The surface this nanobody covers on its target, a carrier domain-containing protein from Photorhabdus temperata, combines a short strand and its neighbouring loop with a helical patch of greasy and polar side chains. Every structure and binding outcome here comes from a prediction model, and none has been measured in an assay.

Target sequence: MNGIETALGAAQSGDAMVTVGQPSHEEQRNAMTEIVIEELKKLVAGGKVTADTKLSEIDMDSMSAVAIAQRLRGNIGKLVPISVFFDDCSIAEVVEKLKRYF

Starting nanobody: QVQLQESGGGLVQAGGSLRVSCAASGRISVAGYMAWFRQAPGKEREFLAAMSFFGAAKYGDSVRGRFTISRDYAKNSVDLQLDGLRPEDTAVYYCAASLSFIDPDDPEKYDYWGQGTQVTVSS

Structure prediction before any mutation:
């Protein structure tokens, strides 16, 4: 038995191993926060966007919300409701609402 | 800064299998997609597969069912298992990464590239 194979855990039976291990909930939240910030920066000319930025500070319309939802779908494999982008909450709070999708 | 290093290329007979690996250094948790492309002499770079940080995968039509992309979060790596290899699969195989994008199959959307690993399939 090879120690490398043992130390790395089960890379699979069944050959359909798409991922090995999992990122922590914190890593997933941080990755999603970065994605949402980068998408919302496209809507703000020169303004700073951080996890504490409120969506009321961003000029969001329905077409932009749909486009962001579609780009998130490519990242997480699930379509998210665009309604999360119209609540007056921070980006950090939006990411918490998205948590059940990723 | 993300740096990518491919490995696992080599010479294999037609019908055989090979596994190419891409190890990423730096902040892999911010790389939205990691992908594999290939380029044969005189041909355009071809999309093979991509996987998002969250495990969503997309495959190029020419390799669907033969190649499998996988991601190891502990190793910070993305592998491509190449099965049913044919001489026309001979190419340099490149790993690429991007933070986010709309079109995972567009090579111009990727910010980071490895140097490539040669796969040669003999008849």
């Amino acid at each position: 038995m090879n120690g490398i194979e043992t130390a790395l855990g089960a890379a699979q039976s069944g050959d359909a191993m798409v991922t090995v291990g999992q990122p922590s909930h914190e890593e997933q939240r941080n990755a999603m926060t970065e994605i949402v910030i980068e998408e919302l920066k496209k809507l703000v000319a020169g303004g700073k966007v951080t996890a504490d930025t409120k969506l009321s500070e961003i000029d969001m319309d329905s077409m932009s919300a749909v486009a962001i939802a579609q780009r998130l779908r490519g990242n997480i494999g699930k379509l998210v409701p665009i309604s999360v982008f119209f609540d007056d909450c921070s980006i950090a709070e939006v990411v918490e609402k998205l948590k059940r999708y990723f | 800064q993300v740096q990518l290093q491919e490995s696992g290329g080599g010479l294999v007979q037609a019908g055989g299998s090979l596994r190419v690996s891409c190890a990423a250094s730096g902040r892999i948790s911010v790389a939205g997609y990691m992908a594999w492309f290939r380029q044969a002499p005189g041909k355009e770079r071809e999309f093979l597969a991509a996987m998002s940080f969250f495990g969503a995968a997309k495959y190029g039509d020419s390799v669907r069912g033969r190649f499998t992309i996988s991601r190891d979060y502990a190793k910070n790596s993305v592998d491509l298992q190449l099965d049913g290899l044919r001489p026309e699969d001979t190419a340099v195989y490149y790993c690429a990464a991007s933070l986010s994008f709309i079109d995972p199959d567009d090579p111009e959307k990727y910010d980071y590239w490895g140097q490539g690993t040669q796969v040669t399939v003999s008849s």

Residues are numbered sequentially along each chain, not by an antibody scheme. At the start, the binder's framework residues R71 and Y73 make backbone hydrogen bonds with the target strand at V18 and V20. In CDR2, F54 lies among target Q28, A31, M32, I35, N75, I76 and F102, while F53 covers target P23, E27, Q28 and A31, and S52 bonds to the backbone of target N75. In CDR1, V30 meets target E34 and Y33 bonds to the backbone of target G74. CDR3 reaches target R71 through I102. Each variant is made from the best design so far, called the baseline, and compared with it.

The A31S + D111A variant has been scored against the starting design, and its predicted binding is better. Neither CDR1 position 31 nor CDR3 position 111 had a steady contact, and the new serine only grazes target I35. The pose shifts, however: binder V30 gains packing on target I35, the V30 backbone and S52 gain hydrogen bonds to target N75, and F53 leaves target E27 and Q28. This reseating may explain the gain, though neither edit can be credited alone. The variant becomes the baseline.

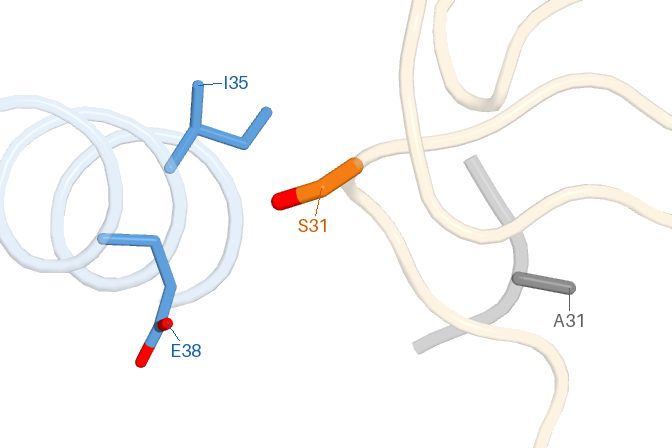
A31S near target I35 and E38, with the old binder laid onto the new pose, the old side chain gray, the new one orange and target residues blue. Only one of the repeated predictions is pictured each time, with dashes for its possible hydrogen bonds; only those that persist from model to model count as bonds in the text.

In the L99E + K109Q variant, the binder's predicted hold on the target is stronger. Both CDR3 positions lack steady contacts before and after. Elsewhere, binder S31 now hydrogen-bonds to target E38, a natural pairing of hydroxyl and carboxylate, and the F53 backbone bonds to target N75, while F101 loses its packing on N75. The edits probably act indirectly, through loop shape or overall charge. Both are carried into the baseline.

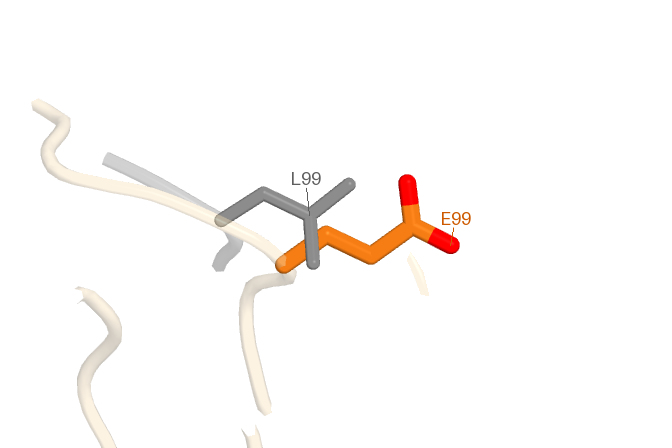
L99E, with no target residue close enough to be drawn.

For S31Y + F101P, the computed verdict is strongly detrimental. Binder Y31 packs on target A31 and E34 but gives up the serine's bond to E38. P101 still meets target R71 and adds I35. Meanwhile, binder R27 loses its salt bridge with target E34, and V30 comes off E34 and I35. The bulky tyrosine may crowd out its CDR1 neighbours, and proline may distort CDR3. The baseline stays.

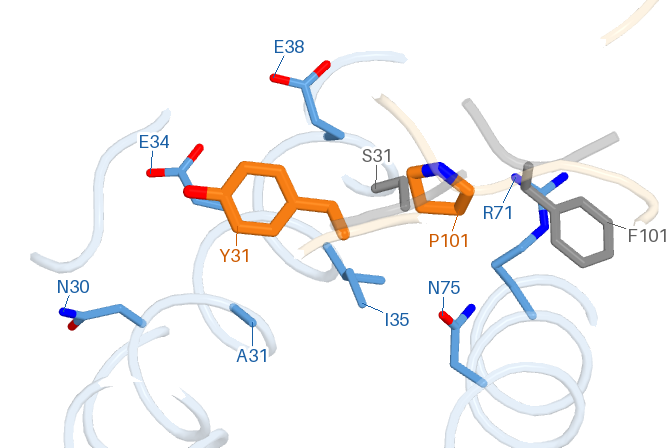
S31Y + F101P among target residues including A31, E34, I35, E38 and R71.

Scored against the baseline, S31A + E99L is predicted to bind far worse. It restores two starting residues. Alanine has no hydroxyl for target E38 and merely brushes I35 and N75, while position 99 still makes no steady contact. Binder S52 and the backbones of F53 and F54 each lose a hydrogen bond to target N75. This suggests that S31, E99 or both help seat CDR2, and both are retained.

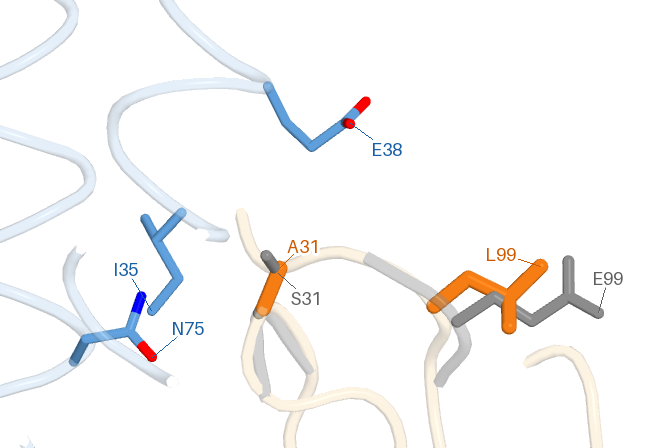
S31A + E99L, with target I35, E38 and N75.

With S52L + F53Y, the modelled hold is much weaker, and the binder can no longer be placed with confidence. In the baseline, binder S52 bonds to both the backbone and side chain of target N75, which leucine's side chain cannot do. Tyrosine also adds a hydroxyl to the ring that covers target P23 and A31. Either edit could be responsible.

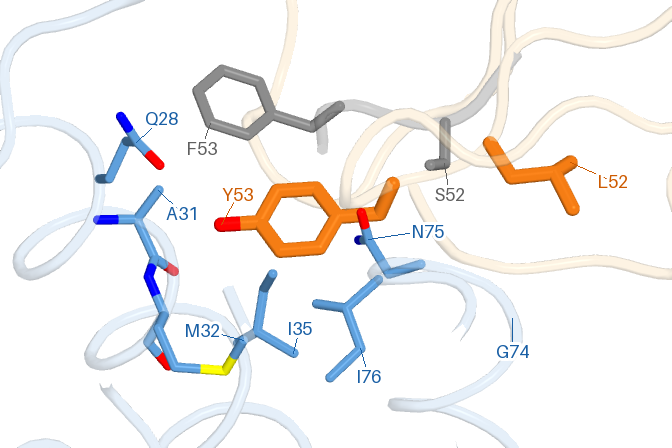
S52L + F53Y laid onto the baseline pose, near target Q28, A31, I35 and N75.

The prediction for V30D + S52R is sharply unfavorable, and no reliable pose emerges. Binder V30 had packed on target A31, E34 and I35, so aspartate would bring a negative charge against greasy side chains and a glutamate. Arginine at 52 is probably too long for the serine's close fit with target N75.

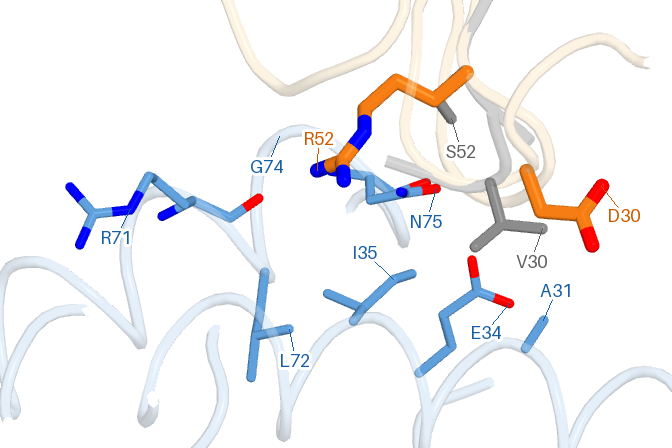
V30D + S52R laid onto the baseline pose, near target A31, E34, I35, R71 and N75.

Against the baseline, the computed binding of F53T + A56H is far worse, with the binder's position uncertain. Threonine offers much less surface than phenylalanine to target P23 and A31. Binder A56, also in CDR2, lies just within reach of target M17 and the stretch from G74 to G77, where a histidine ring may not fit.

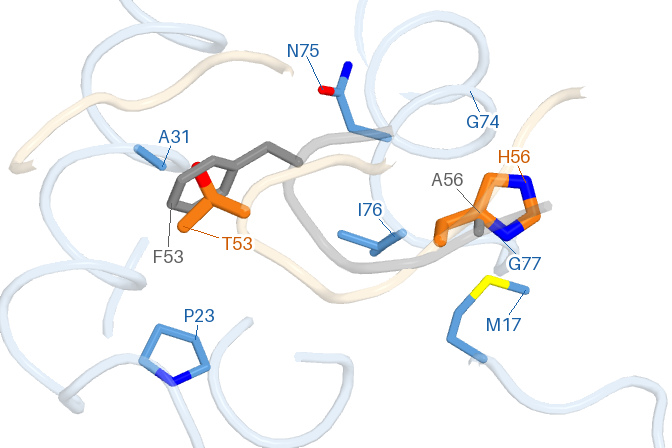
F53T + A56H, with target M17, P23, A31 and G74 to G77.

In V30I + F54D, the expected grip is much weaker, and the model settles on no dependable arrangement. Isoleucine only modestly enlarges binder V30. Aspartate is the more drastic edit, putting a short, charged group where a ring lay against target M32, I35, I76 and F102. Burying a charge there should be costly, although the pair does not isolate that effect.

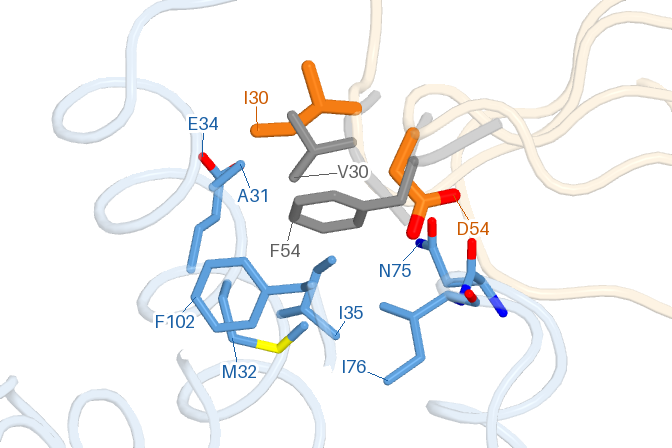
V30I + F54D laid onto the baseline pose, near target M32, E34, I35, I76 and F102.

R27L + G55D is predicted to be highly detrimental, and its placement is unreliable. Leucine cannot make the salt bridge that binder R27, in CDR1, forms with target E34. G55 only skims target M17, T19 and N75, but glycine allows tight turns, so aspartate could strain CDR2 as well as crowd it.

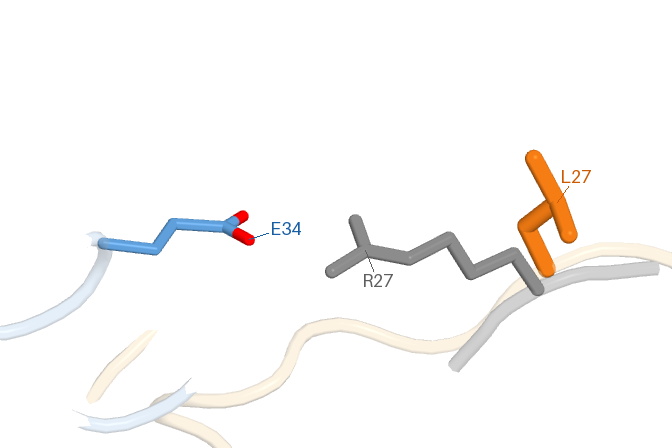
R27L laid onto the baseline pose, beside target E34.

S52Q + F101Y is judged much worse in predicted binding, with no trustworthy complex. Glutamine can form hydrogen bonds, but its extra length probably prevents it from meeting target N75 as binder S52 does. Tyrosine keeps the ring that F101 lays on target R71, and the effect of its added hydroxyl cannot be separated here.

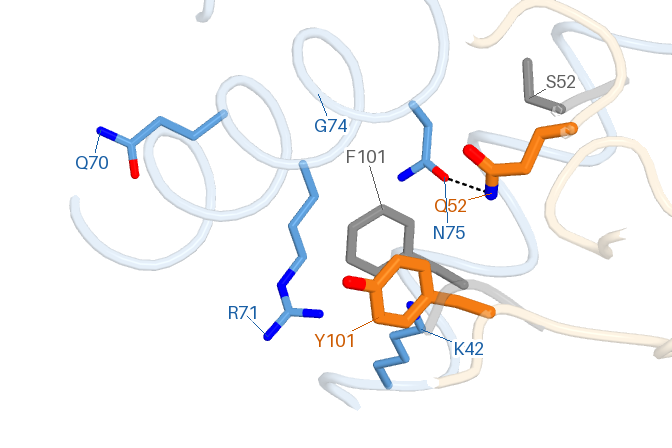
S52Q + F101Y, with target K42, Q70, R71, G74 and N75.

In the M51N + F54H variant, the computed hold falls steeply and the pose is left in doubt. Binder M51, in CDR2, had only glancing contact with target M17, V18 and T19, though it may also support its own loop. Histidine keeps a ring at 54, but a smaller, more polar one that seems less suited to the greasy patch around target M32 and I76.

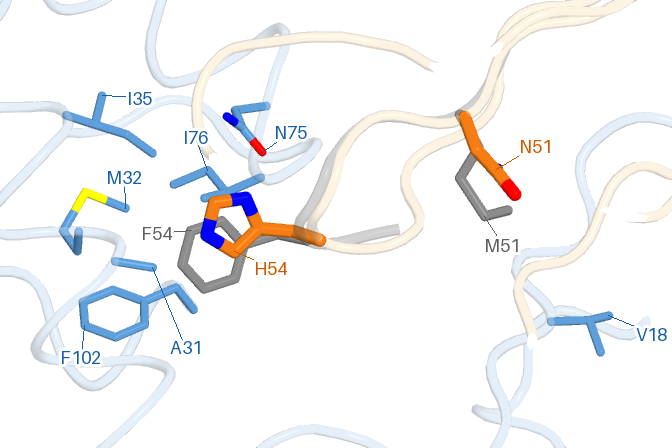
M51N + F54H laid onto the baseline pose, near target V18, M32, I35, I76 and F102.

The computed verdict on G55Y + Y59E is a large loss. Binder Y55 packs on target T19 and Q22, and CDR2 position 59 trades a faint touch on target D15 for packing on M17. The pose shifts, bringing binder A57 and T68 onto target M17 and A56 onto N75. But the framework loses its backbone bonds from R71 to target V18 and from Y73 to V20, along with Y73's packing on T19. The new packing apparently cannot repay the lost strand pairing.

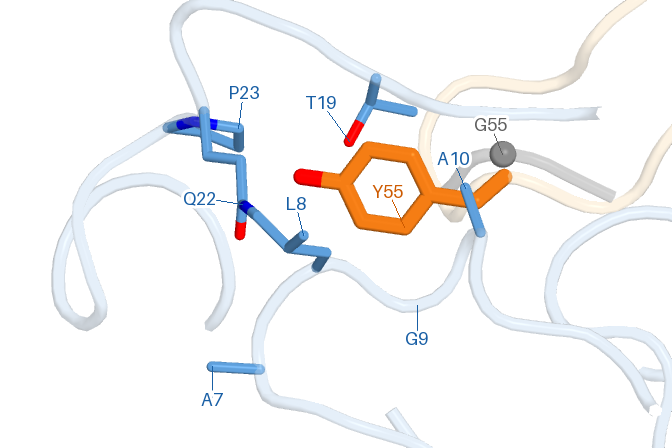
G55Y near target A7 to A10, T19, Q22 and P23.

Compared with the baseline, F54T + F101Q is expected to bind far less well, and no convincing pose is found. Both edits replace an aromatic ring with a polar side chain. Threonine is probably too small to span the patch from target M32 to F102, and glutamine offers target R71 less flat surface to rest against.

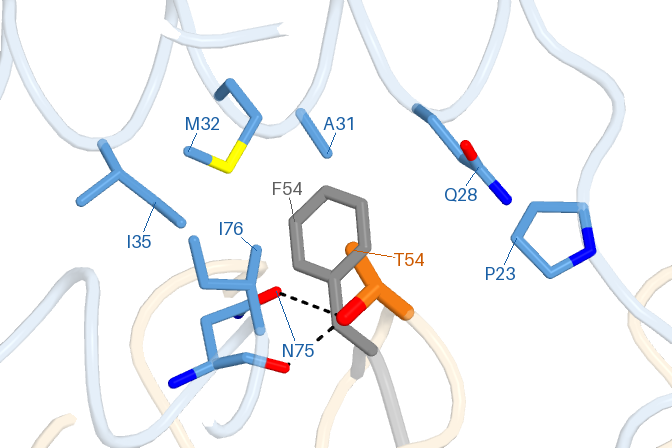
F54T amid target P23, Q28, A31, M32, I35, N75 and I76.

With R27K + F53V, the predicted hold is again much weaker, and the binding arrangement is unresolved. Lysine keeps the positive charge facing target E34, though with less reach than arginine, and valine stays greasy but is likely to cover less of target P23 and A31. Preserving the general chemistry at both positions is not enough here.

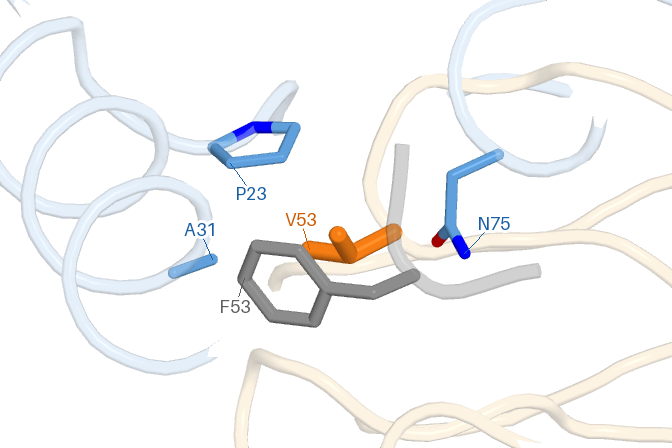
F53V beside target P23, A31 and N75.

Y33N + F54R comes out as severely detrimental in the prediction, without a credible pose. Binder Y33 only grazes target G74 in the baseline, but its ring may help organize the nanobody's loops. Arginine at 54 has bulk, yet would carry a charge into the largely nonpolar site that phenylalanine occupies.

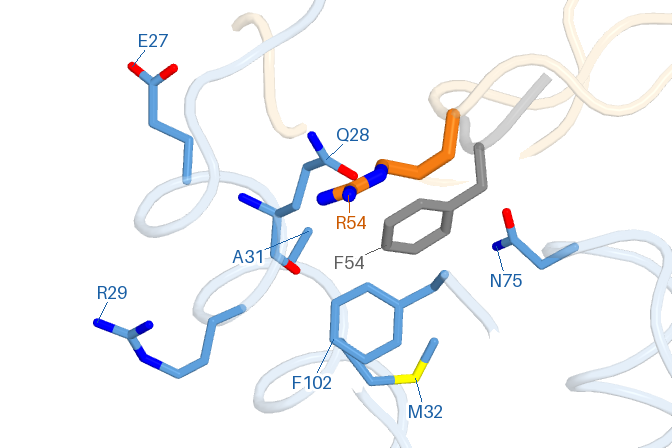
F54R laid onto the baseline pose, near target E27, Q28, M32, N75 and F102.

The modelled binding of M51L + F53G is judged far worse. The binder adopts a different pose, in which L51 has no steady contact with the target. G53 only brushes target P23, losing the packing on A31 and the backbone bond to N75. Removing the ring plausibly takes away a support and makes CDR2 more flexible.

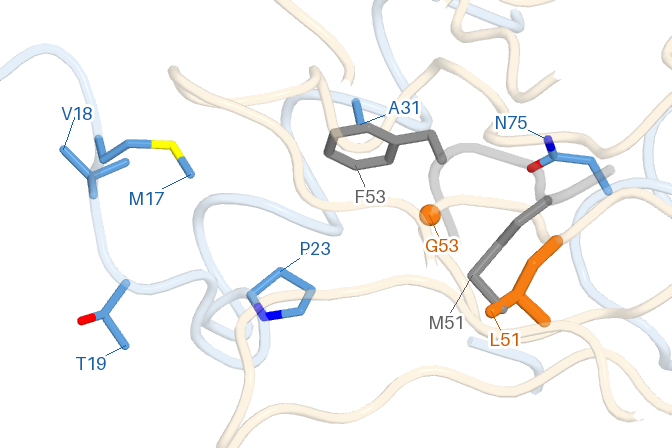
M51L + F53G, with target M17, V18, T19, P23, A31 and N75.

In F54Y + F101Y, the binder's predicted hold is much weaker. Y54 keeps the phenylalanine's packing partners and adds hydrogen bonds to the backbone of target Q28 and M32, while Y101 packs on target G74 instead of R71. The backbones at binder positions 53 and 54 no longer bond to target N75. Making room for a hydroxyl may displace CDR2, but the contacts do not fully explain so large a drop.

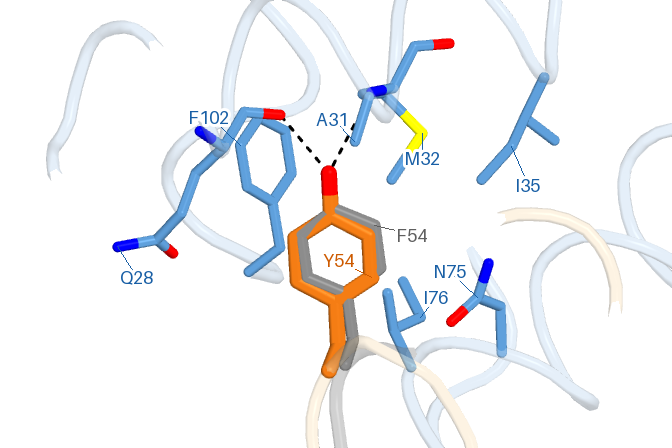
F54Y among target Q28, A31, M32, I35, N75, I76 and F102.

The best design overall is therefore A31S + L99E + K109Q + D111A. It is predicted to bind far better than the starting nanobody, and its interface is modelled with confidence.

Final sequence: QVQLQESGGGLVQAGGSLRVSCAASGRISVSGYMAWFRQAPGKEREFLAAMSFFGAAKYGDSVRGRFTISRDYAKNSVDLQLDGLRPEDTAVYYCAASESFIDPDDPEQYAYWGQGTQVTVSS

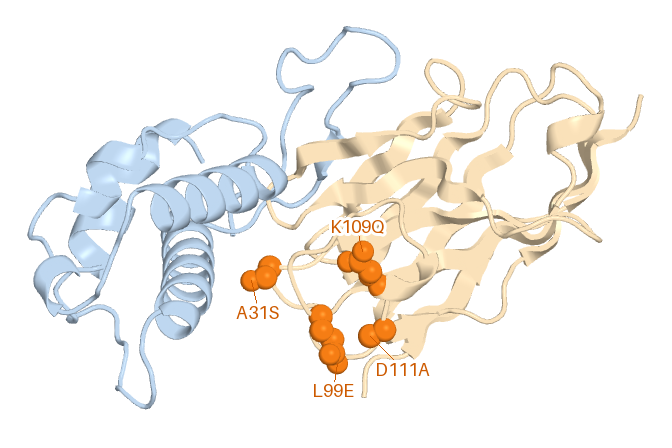
The final complex, with the target pale blue, the binder pale orange and side chains that differ from the start shown as orange spheres.

The predictions favor a binder that centres CDR2 on target N75 and the greasy patch beside it. That means phenylalanine at 54 against target M32, I35, I76 and F102, phenylalanine at 53 over P23 and A31, and a small serine at 52. Target N75 is held by hydrogen bonds from that serine and from the backbones of binder V30, F53 and F54. Around this core, the favored design has compact valine at 30 on target I35, arginine at 27 for target E34, serine at 31 for target E38, and phenylalanine at 101 on target R71. Its framework stays paired with the target strand at V18 and V20, and E99, Q109 and A111 accompany the gains without steady contacts of their own.

Because edits came in pairs, these individual preferences are inferences. Taken together, the predictions argue against larger residues at 52, 55 or 56, against charge at 30 or 54, and against shrinking either CDR2 phenylalanine or adding a hydroxyl to it. They also disfavor new contacts that come at the expense of the strand pairing or the bonds to target N75.